# Fitting a nanobody to a Loigolactobacillus BFN domain protein

The surface this nanobody covers is made of a helix and neighboring strands and loops on a BFN domain-containing protein from Loigolactobacillus. It offers hydrophobic patches, side chains of both charges, and backbone groups free to form hydrogen bonds.

The target, possibly one domain of the full protein: MKQIAGTIMLFDDNGEPNFLVTEKADRYHLLLTTQEAHKTPLASILGMLKWQLGVDVTMLRLSELSNVIIRGNDVSLFVFKWGTLTPQQLADNIEKLRQAGYTFERPKKLRGLLAEIDMSGVPHFD

The starting nanobody: QVQLVESGGGLVQVGGSLRLSCVVSGSISGIAVLGWYRQAPGKRREMVADISSSGSPRYAGSVKGRFTISRDNAKKTSYLQMNNVKPEDTGVYYCRLISPYIYWGQGTQVTVSS

Folding the sequences together gives this model.
Amino acid sequence: MKQIAGTIMLFDDNGEPNFLVTEKADRYHLLLTTQEAHKTPLASILGMLKWQLGVDVTMLRLSELSNVIIRGNDVSLFVFKWGTLTPQQLADNIEKLRQAGYTFERPKKLRGLLAEIDMSGVPHFD
Amino acid sequence: QVQLVESGGGLVQVGGSLRLSCVVSGSISGIAVLGWYRQAPGKRREMVADISSSGSPRYAGSVKGRFTISRDNAKKTSYLQMNNVKPEDTGVYYCRLISPYIYWGQGTQVTVSS
């Protein structure tokens, strides 16, 4: 059973990406799901965004895909960004994510989460 | 060019109240979220509260029940009403907005004294 993680980037005016996360018990977490039967990893994470969180996924663009190790588990990590949205479309999507407990945070704030992600097992085929 | 200007900071006694304002100026077509963050000396900047365009607020646990966030969409302004302030509320308060980009203000100092 393949574990799948995801996030969405928004950039600040200095070009720094901020990442979609949720906070539980003073820890930050990415979107997390498992690969559904007969679906790709991409279809599974988009399905979570669409059906569980109510996000309009039609304008999401995949920015990066990495296989990483989190707490000893192989995880496919999907990093999205939005394409062109109207201000109202963006606001509607952000509201749905906020209602589900998500926020956008700087990498500096996410140091604990990033330390749990082992990129060494992925980018260059161990 | 988008600018966020915070005002209303200053010295306040423990148990007192203070109201911060953040005015968004410049060419911006929509504001999805307006929020407040703070940074105490020697600590990281942390979220205090934010409010969506529909008026739905969120609060950090440390301020829930004491602070109230509101926004005036016509004036492109957010307000943070700080009641029953504590020494741990001391810090620089920064306004943040989410539109298609994330913007920050320059900050306003709040000092809680006994």

Residues are numbered sequentially along each chain, not by an antibody scheme. All structures are computed, and each outcome comes from comparing predicted interfaces, with nothing measured.

At the start, the binder's CDR1 rests against target Pro87 and Ala91, and its CDR2 gathers around target Glu95 and Arg98. CDR3 runs alongside target residues Leu10 to Asp13.

## 1. Proline 57 to threonine

What happens when the binder's proline 57, in CDR2, becomes threonine? The prediction is about level, and the starting design stays. Both residues only graze target Arg98, so threonine's hydroxyl and freer backbone seem to find nothing useful to do.

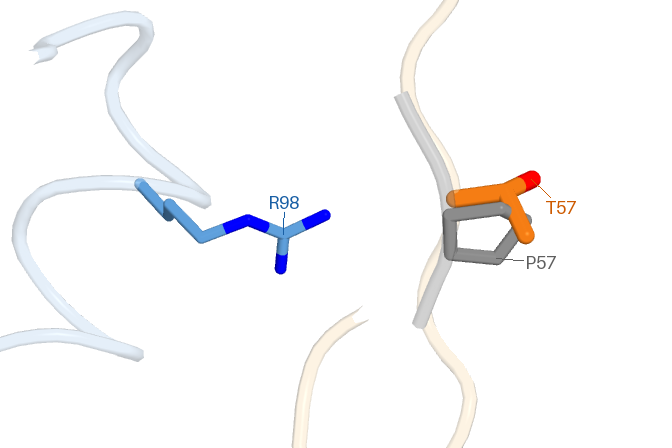
Proline 57 to threonine beside target Arg98, with the old side chain gray, the new one orange and the target's residues blue. These views use one predicted model apiece and draw its polar contacts as dashes; the description keeps to bonds found in a majority of the models.

## 2. Tyrosine 101 to lysine

Does changing tyrosine 101 to lysine in CDR3 help? The mutant comes out ahead in the prediction and becomes the best design so far. The tyrosine lay against target Phe11, whereas the lysine lies against target Asp13, where its positive charge plausibly suits the acidic side chain.

Elsewhere, binder Ala32 and Pro100 reach target Leu90, and binder Ser56 gains a hydrogen bond to target Glu95. Binder Ile102 loses touch with target Leu10.

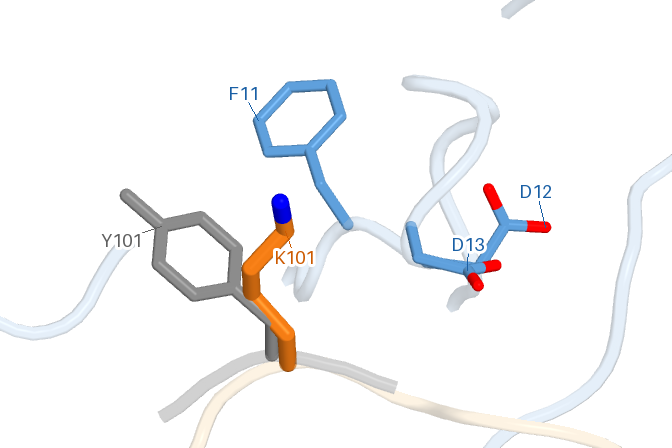
Tyrosine 101 to lysine, with target Phe11, Asp12 and Asp13.

## 3. Serine 53 to glycine

How does the design respond to changing serine 53 to glycine in CDR2? It is far less likely to bind, by the model, so serine stays. Ser53 only brushes target Ala91, yet the mutant cannot be placed reliably on the target. So faint a contact does not explain the loss; glycine may make the loop too flexible here.

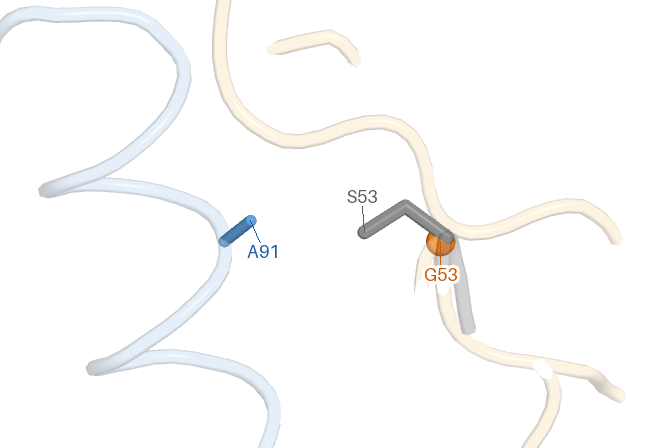
Serine 53 to glycine, overlaid on the earlier pose near target Ala91.

## 4. Arginine 58 to tyrosine

What comes of changing arginine 58 to tyrosine in CDR2? The edit is computed to be unfavorable and is dropped. Binder Arg58 lies against target Arg98 despite their shared charge, and forms hydrogen bonds to the backbone of target Arg98 and Tyr102.

Tyrosine keeps the packing and removes the like charge, but loses those bonds. The bonds from binder Ser52 to target Glu95 and binder Ser56 to target Arg98 also go. New contacts, including a bond from binder Ser53 to target Gln88, apparently do not compensate.

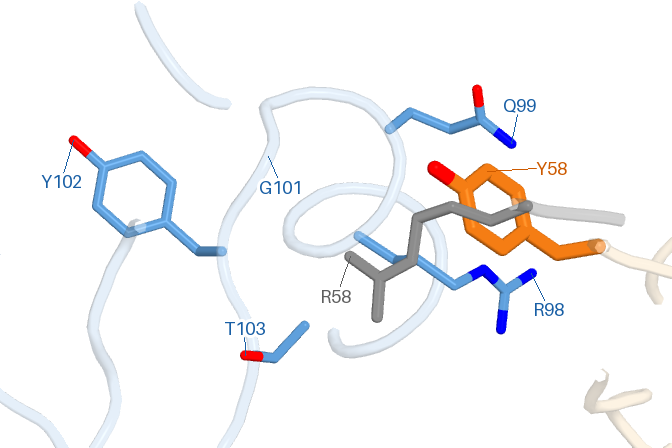
Arginine 58 to tyrosine, with target Arg98, Gln99, Gly101, Tyr102 and Thr103.

## 5. Proline 57 to leucine

Where does changing proline 57 to leucine leave the design? It comes out behind in the prediction, and proline remains. Leucine skims target Arg98 just as proline does, but the neighboring binder Arg58 loses its bond to the backbone of target Tyr102. That may outweigh the return of binder Ile102 to target Leu10. Since threonine is tolerated, the proline ring itself does not seem essential.

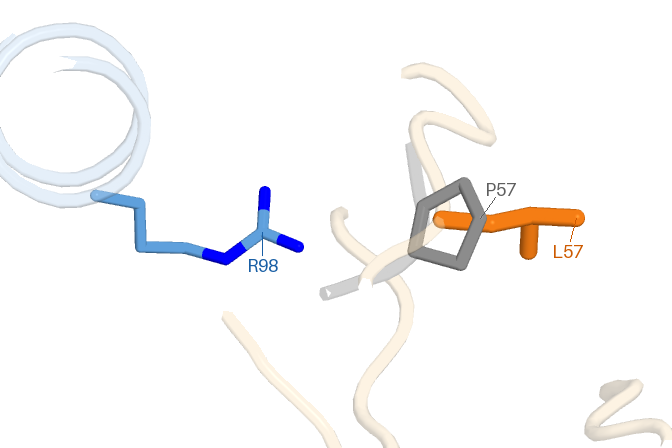
Proline 57 to leucine beside target Arg98.

## 6. Proline 100 to leucine

And what about changing proline 100 to leucine in CDR3? This mutant is more likely to bind, by the model, and becomes the best design so far. Proline touched target Leu90, while the longer leucine covers both Leu90 and Pro87, probably making fuller use of this hydrophobic part of the helix.

Binder Ile102 also regains target Leu10, although binder Ala32 leaves target Leu90 and binder Ser56 loses its bond to target Glu95.

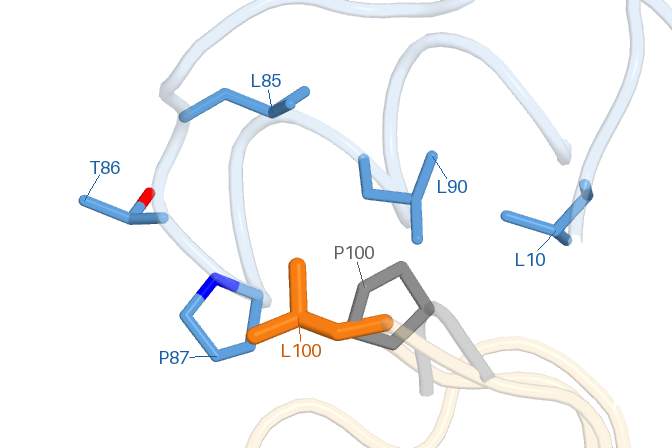
Proline 100 to leucine, with target Leu10, Leu85, Thr86, Pro87 and Leu90.

## 7. Isoleucine 31 to tyrosine

What does changing isoleucine 31 to tyrosine do in CDR1? The mutant comes out far behind in the prediction and is set aside. Isoleucine has no consistent target contact, and tyrosine only just reaches target Pro87 and Ala91. Meanwhile, binder Ser52 and Arg58 lose their bonds to target Glu95 and Tyr102, respectively. The larger ring may disturb how the neighboring CDR2 sits.

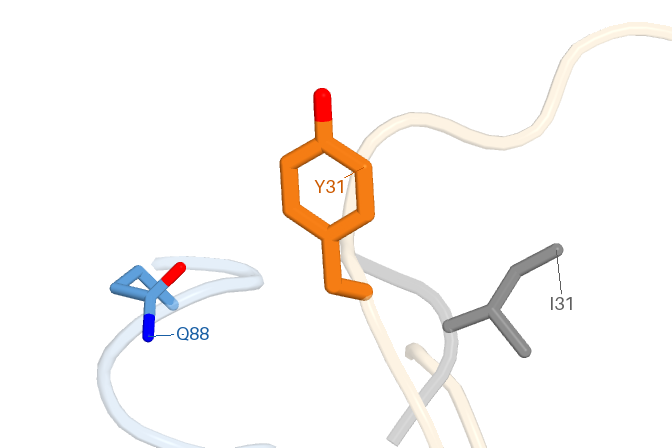
Isoleucine 31 to tyrosine, with target Gln88.

## 8. Isoleucine 51 to glycine

How does changing isoleucine 51 to glycine in CDR2 turn out? It is computed to be strongly unfavorable, so isoleucine stays. The binder adopts a different pose: Ile51 grazed target Arg98, whereas Gly51 grazes target Gln88. Isoleucine probably supports the loop from within the nanobody, a role that needs little contact with the target.

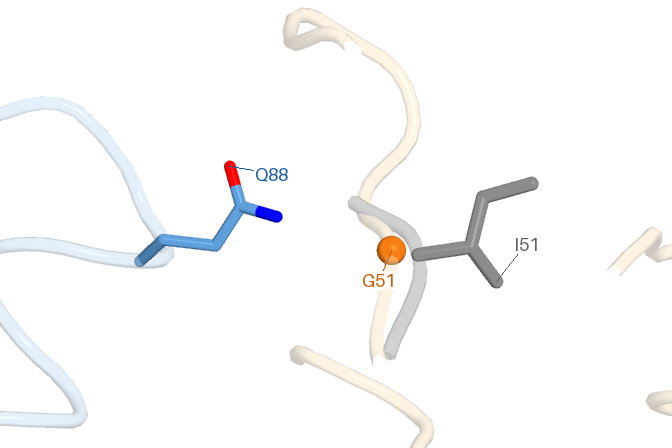
Isoleucine 51 to glycine near target Gln88, with the old binder overlaid on the new pose.

## 9. Serine 52 to glutamine

Does changing serine 52 to glutamine in CDR2 help? By the model, the mutant is far less likely to bind, and it is not kept. Serine forms a hydrogen bond to target Glu95, while glutamine merely rests against that residue. The longer side chain may be too large for the space between loop and helix.

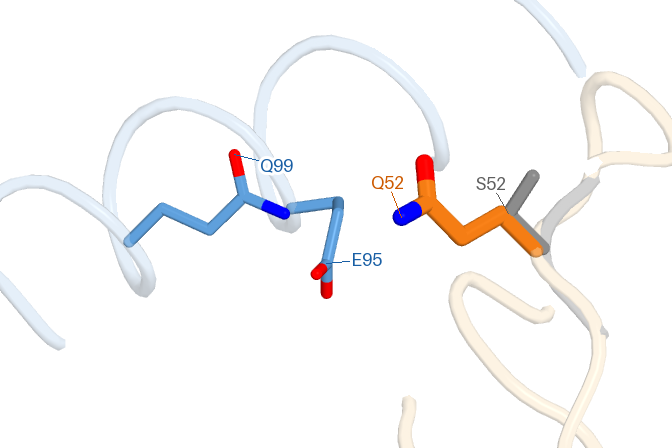
Serine 52 to glutamine near target Glu95 and Gln99, with the old binder overlaid on the new pose.

## 10. Arginine 58 to tyrosine, with Leu100 present

With binder Leu100 in place, how does changing arginine 58 to tyrosine fare? It comes out far behind in the prediction, and arginine stays. Arg58 packs against target Arg98 and bonds to the backbone of target Tyr102, but with tyrosine the model finds no dependable arrangement. Both attempts suggest that arginine's backbone bonding is worth the cost of a nearby like charge.

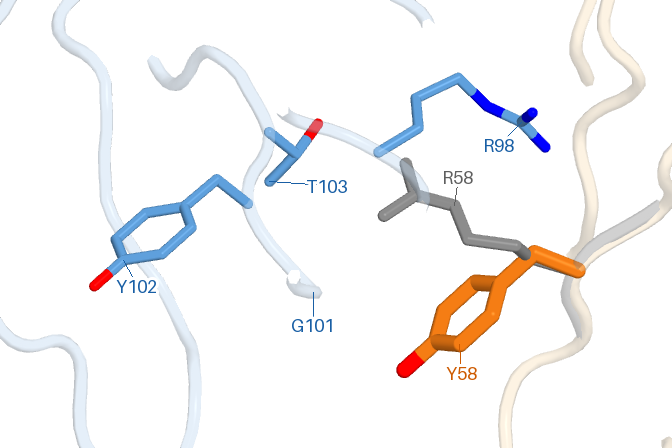
Arginine 58 to tyrosine, overlaid on the earlier pose near target Arg98, Gly101, Tyr102 and Thr103.

## 11. Isoleucine 98 to tryptophan

What follows from changing the binder's isoleucine 98 to tryptophan in CDR3? The edit is computed to be highly unfavorable and is discarded. Isoleucine lightly touches target Leu10 and Phe104, which might suggest room for a larger hydrophobic group. The mutant's position on the target is uncertain, however, perhaps because the rigid double ring does not fit.

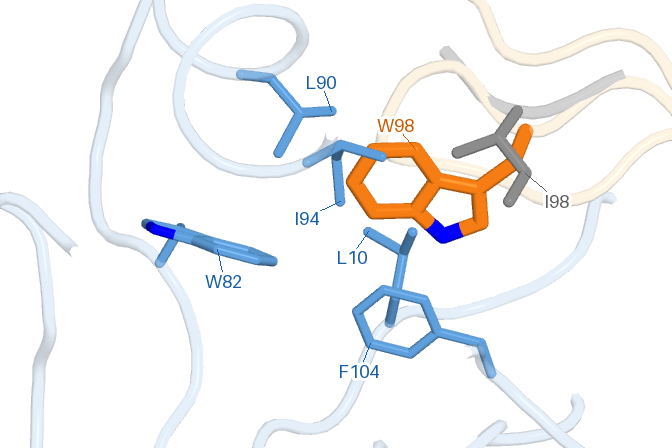
Isoleucine 98 to tryptophan, overlaid on the earlier pose near target Leu10, Trp82, Leu90, Ile94 and Phe104.

## 12. Isoleucine 98 to leucine

What if the edit is isoleucine 98 to leucine? This mutant also falls far behind in the prediction, so isoleucine remains. Leucine settles against target Ile94 and Arg98 instead of brushing Leu10 and Phe104, and binder Leu100 loses target Pro87. Because leucine and isoleucine are the same size, bulk alone cannot explain both edits here. Isoleucine's branching close to the backbone may be what matters.

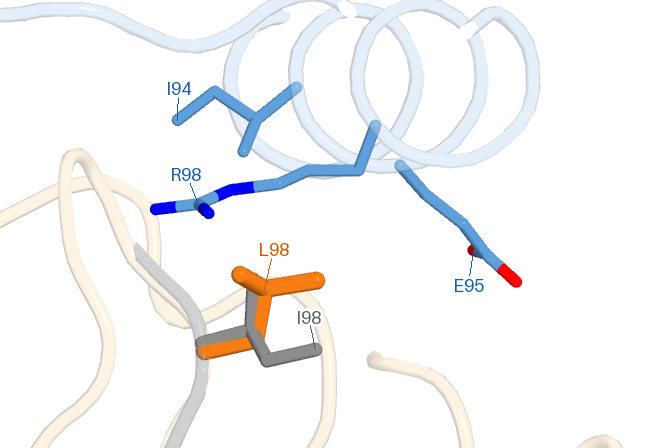
Isoleucine 98 to leucine near target Ile94, Glu95 and Arg98, with the old binder overlaid on the new pose.

## 13. Serine 52 to glycine

How does the design respond to changing serine 52 to glycine? The edit is computed to be favorable, making this the best design so far. Glycine gives up serine's hydrogen bond and only skims target Glu95 and Arg98. However, binder Ser54 now nestles against target Glu95 and bonds to both Glu95 and Gln99, while binder Leu100 slips off target Pro87.

Removing the side chain may let the loop settle against the helix, which also fits the poor result with the larger glutamine.

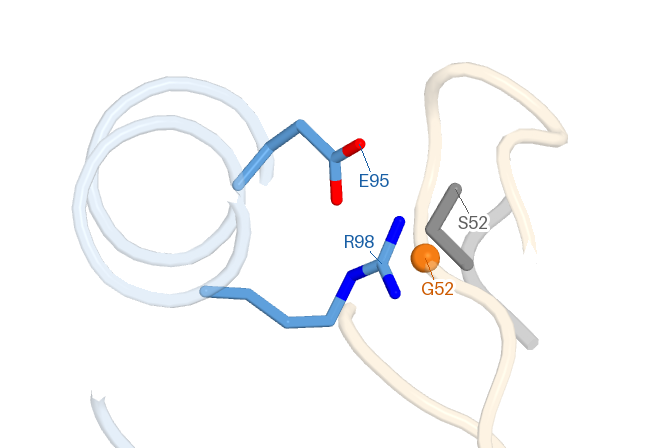
Serine 52 to glycine, with target Glu95 and Arg98.

## 14. Aspartate 50 to glycine

What does changing aspartate 50 to glycine do in the same loop? The mutant is far less likely to bind, by the model, so aspartate stays. Asp50 packs against target Arg98 and forms a salt bridge with it. Glycine cannot supply that charge, and no trustworthy pose emerges. The acid probably anchors target Arg98 and may also ease its closeness to binder Arg58.

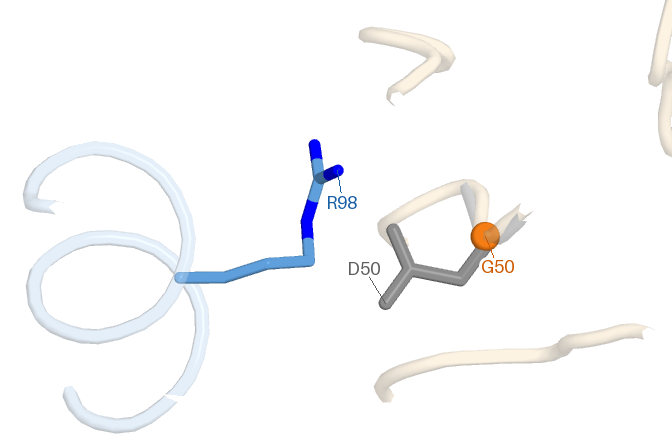
Aspartate 50 to glycine, overlaid on the earlier pose beside target Arg98.

## 15. Arginine 96 to glutamate

What happens when a CDR3 charge is reversed, from arginine 96 to glutamate? The mutant comes out behind in the prediction and is dropped. Arginine forms hydrogen bonds to target Thr103 and the backbone of Phe104. Glutamate, shorter and unable to donate such bonds when charged, makes no lasting contact.

Binder Ser54 also loses target Gln99, and binder Ile102 loses target Phe104. A new salt bridge from binder Arg44 to target Glu23 appears insufficient to offset this.

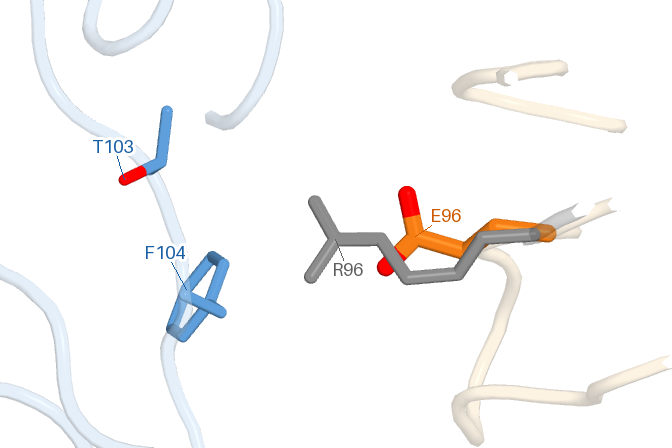
Arginine 96 to glutamate, with target Thr103 and Phe104.

## 16. Serine 56 to phenylalanine

How does changing serine 56 to phenylalanine in CDR2 fare? The prediction is essentially unchanged, and the best design so far keeps its serine. The hydrogen bond to target Arg98 survives, as it uses the binder's backbone. The ring adds contact with target Gln99 while binder Ala32 loses target Ile94, and these effects may cancel.

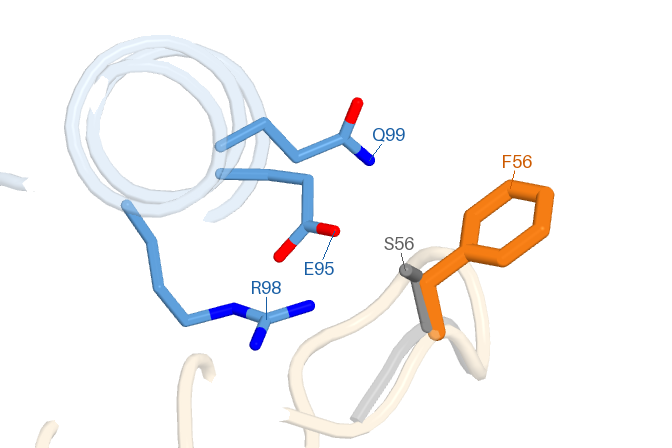
Serine 56 to phenylalanine, with target Glu95, Arg98 and Gln99.

## The resulting design and what the target wants

The best design overall is mutant 13, which carries tyrosine 101 to lysine, proline 100 to leucine and serine 52 to glycine. It comes out far ahead of the start in the prediction, and its interface is modelled with confidence.

Its sequence: QVQLVESGGGLVQVGGSLRLSCVVSGSISGIAVLGWYRQAPGKRREMVADIGSSGSPRYAGSVKGRFTISRDNAKKTSYLQMNNVKPEDTGVYYCRLISLKIYWGQGTQVTVSS

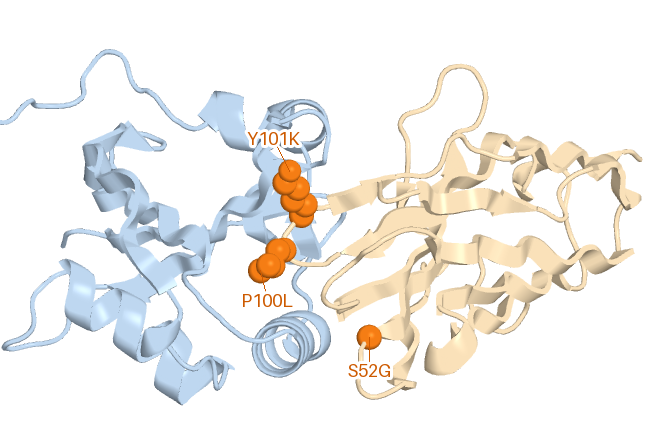
The whole final complex, with the target pale blue, the binder pale orange and the side chains that differ from the start as orange spheres.

Around target Arg98, the predictions favor an acid at binder position 50 for the salt bridge and an arginine at 58 for bonds to the target backbone, with binder Val33 packing alongside. Glycine is preferred at binder position 52, where it appears to let Ser54 engage target Glu95 and Gln99.

In CDR3, they favor arginine at 96 for target Thr103 and Phe104, isoleucine at 98, hydrophobic leucine at 100 against target Leu90, and lysine over tyrosine at 101. Binder Ile102, never edited, pairs its backbone with target Phe11 and Asp13 and packs against Leu10, Asp12, Asn18 and Phe104.

The predictions argue against glycine at binder positions 50, 51 and 53, tyrosine at 31 or 58, glutamine at 52, leucine at 57, an acid at 96, and leucine or tryptophan at 98. Several of these positions scarcely touch the target, so sparse contact is a poor guide to which residues the model allows to change.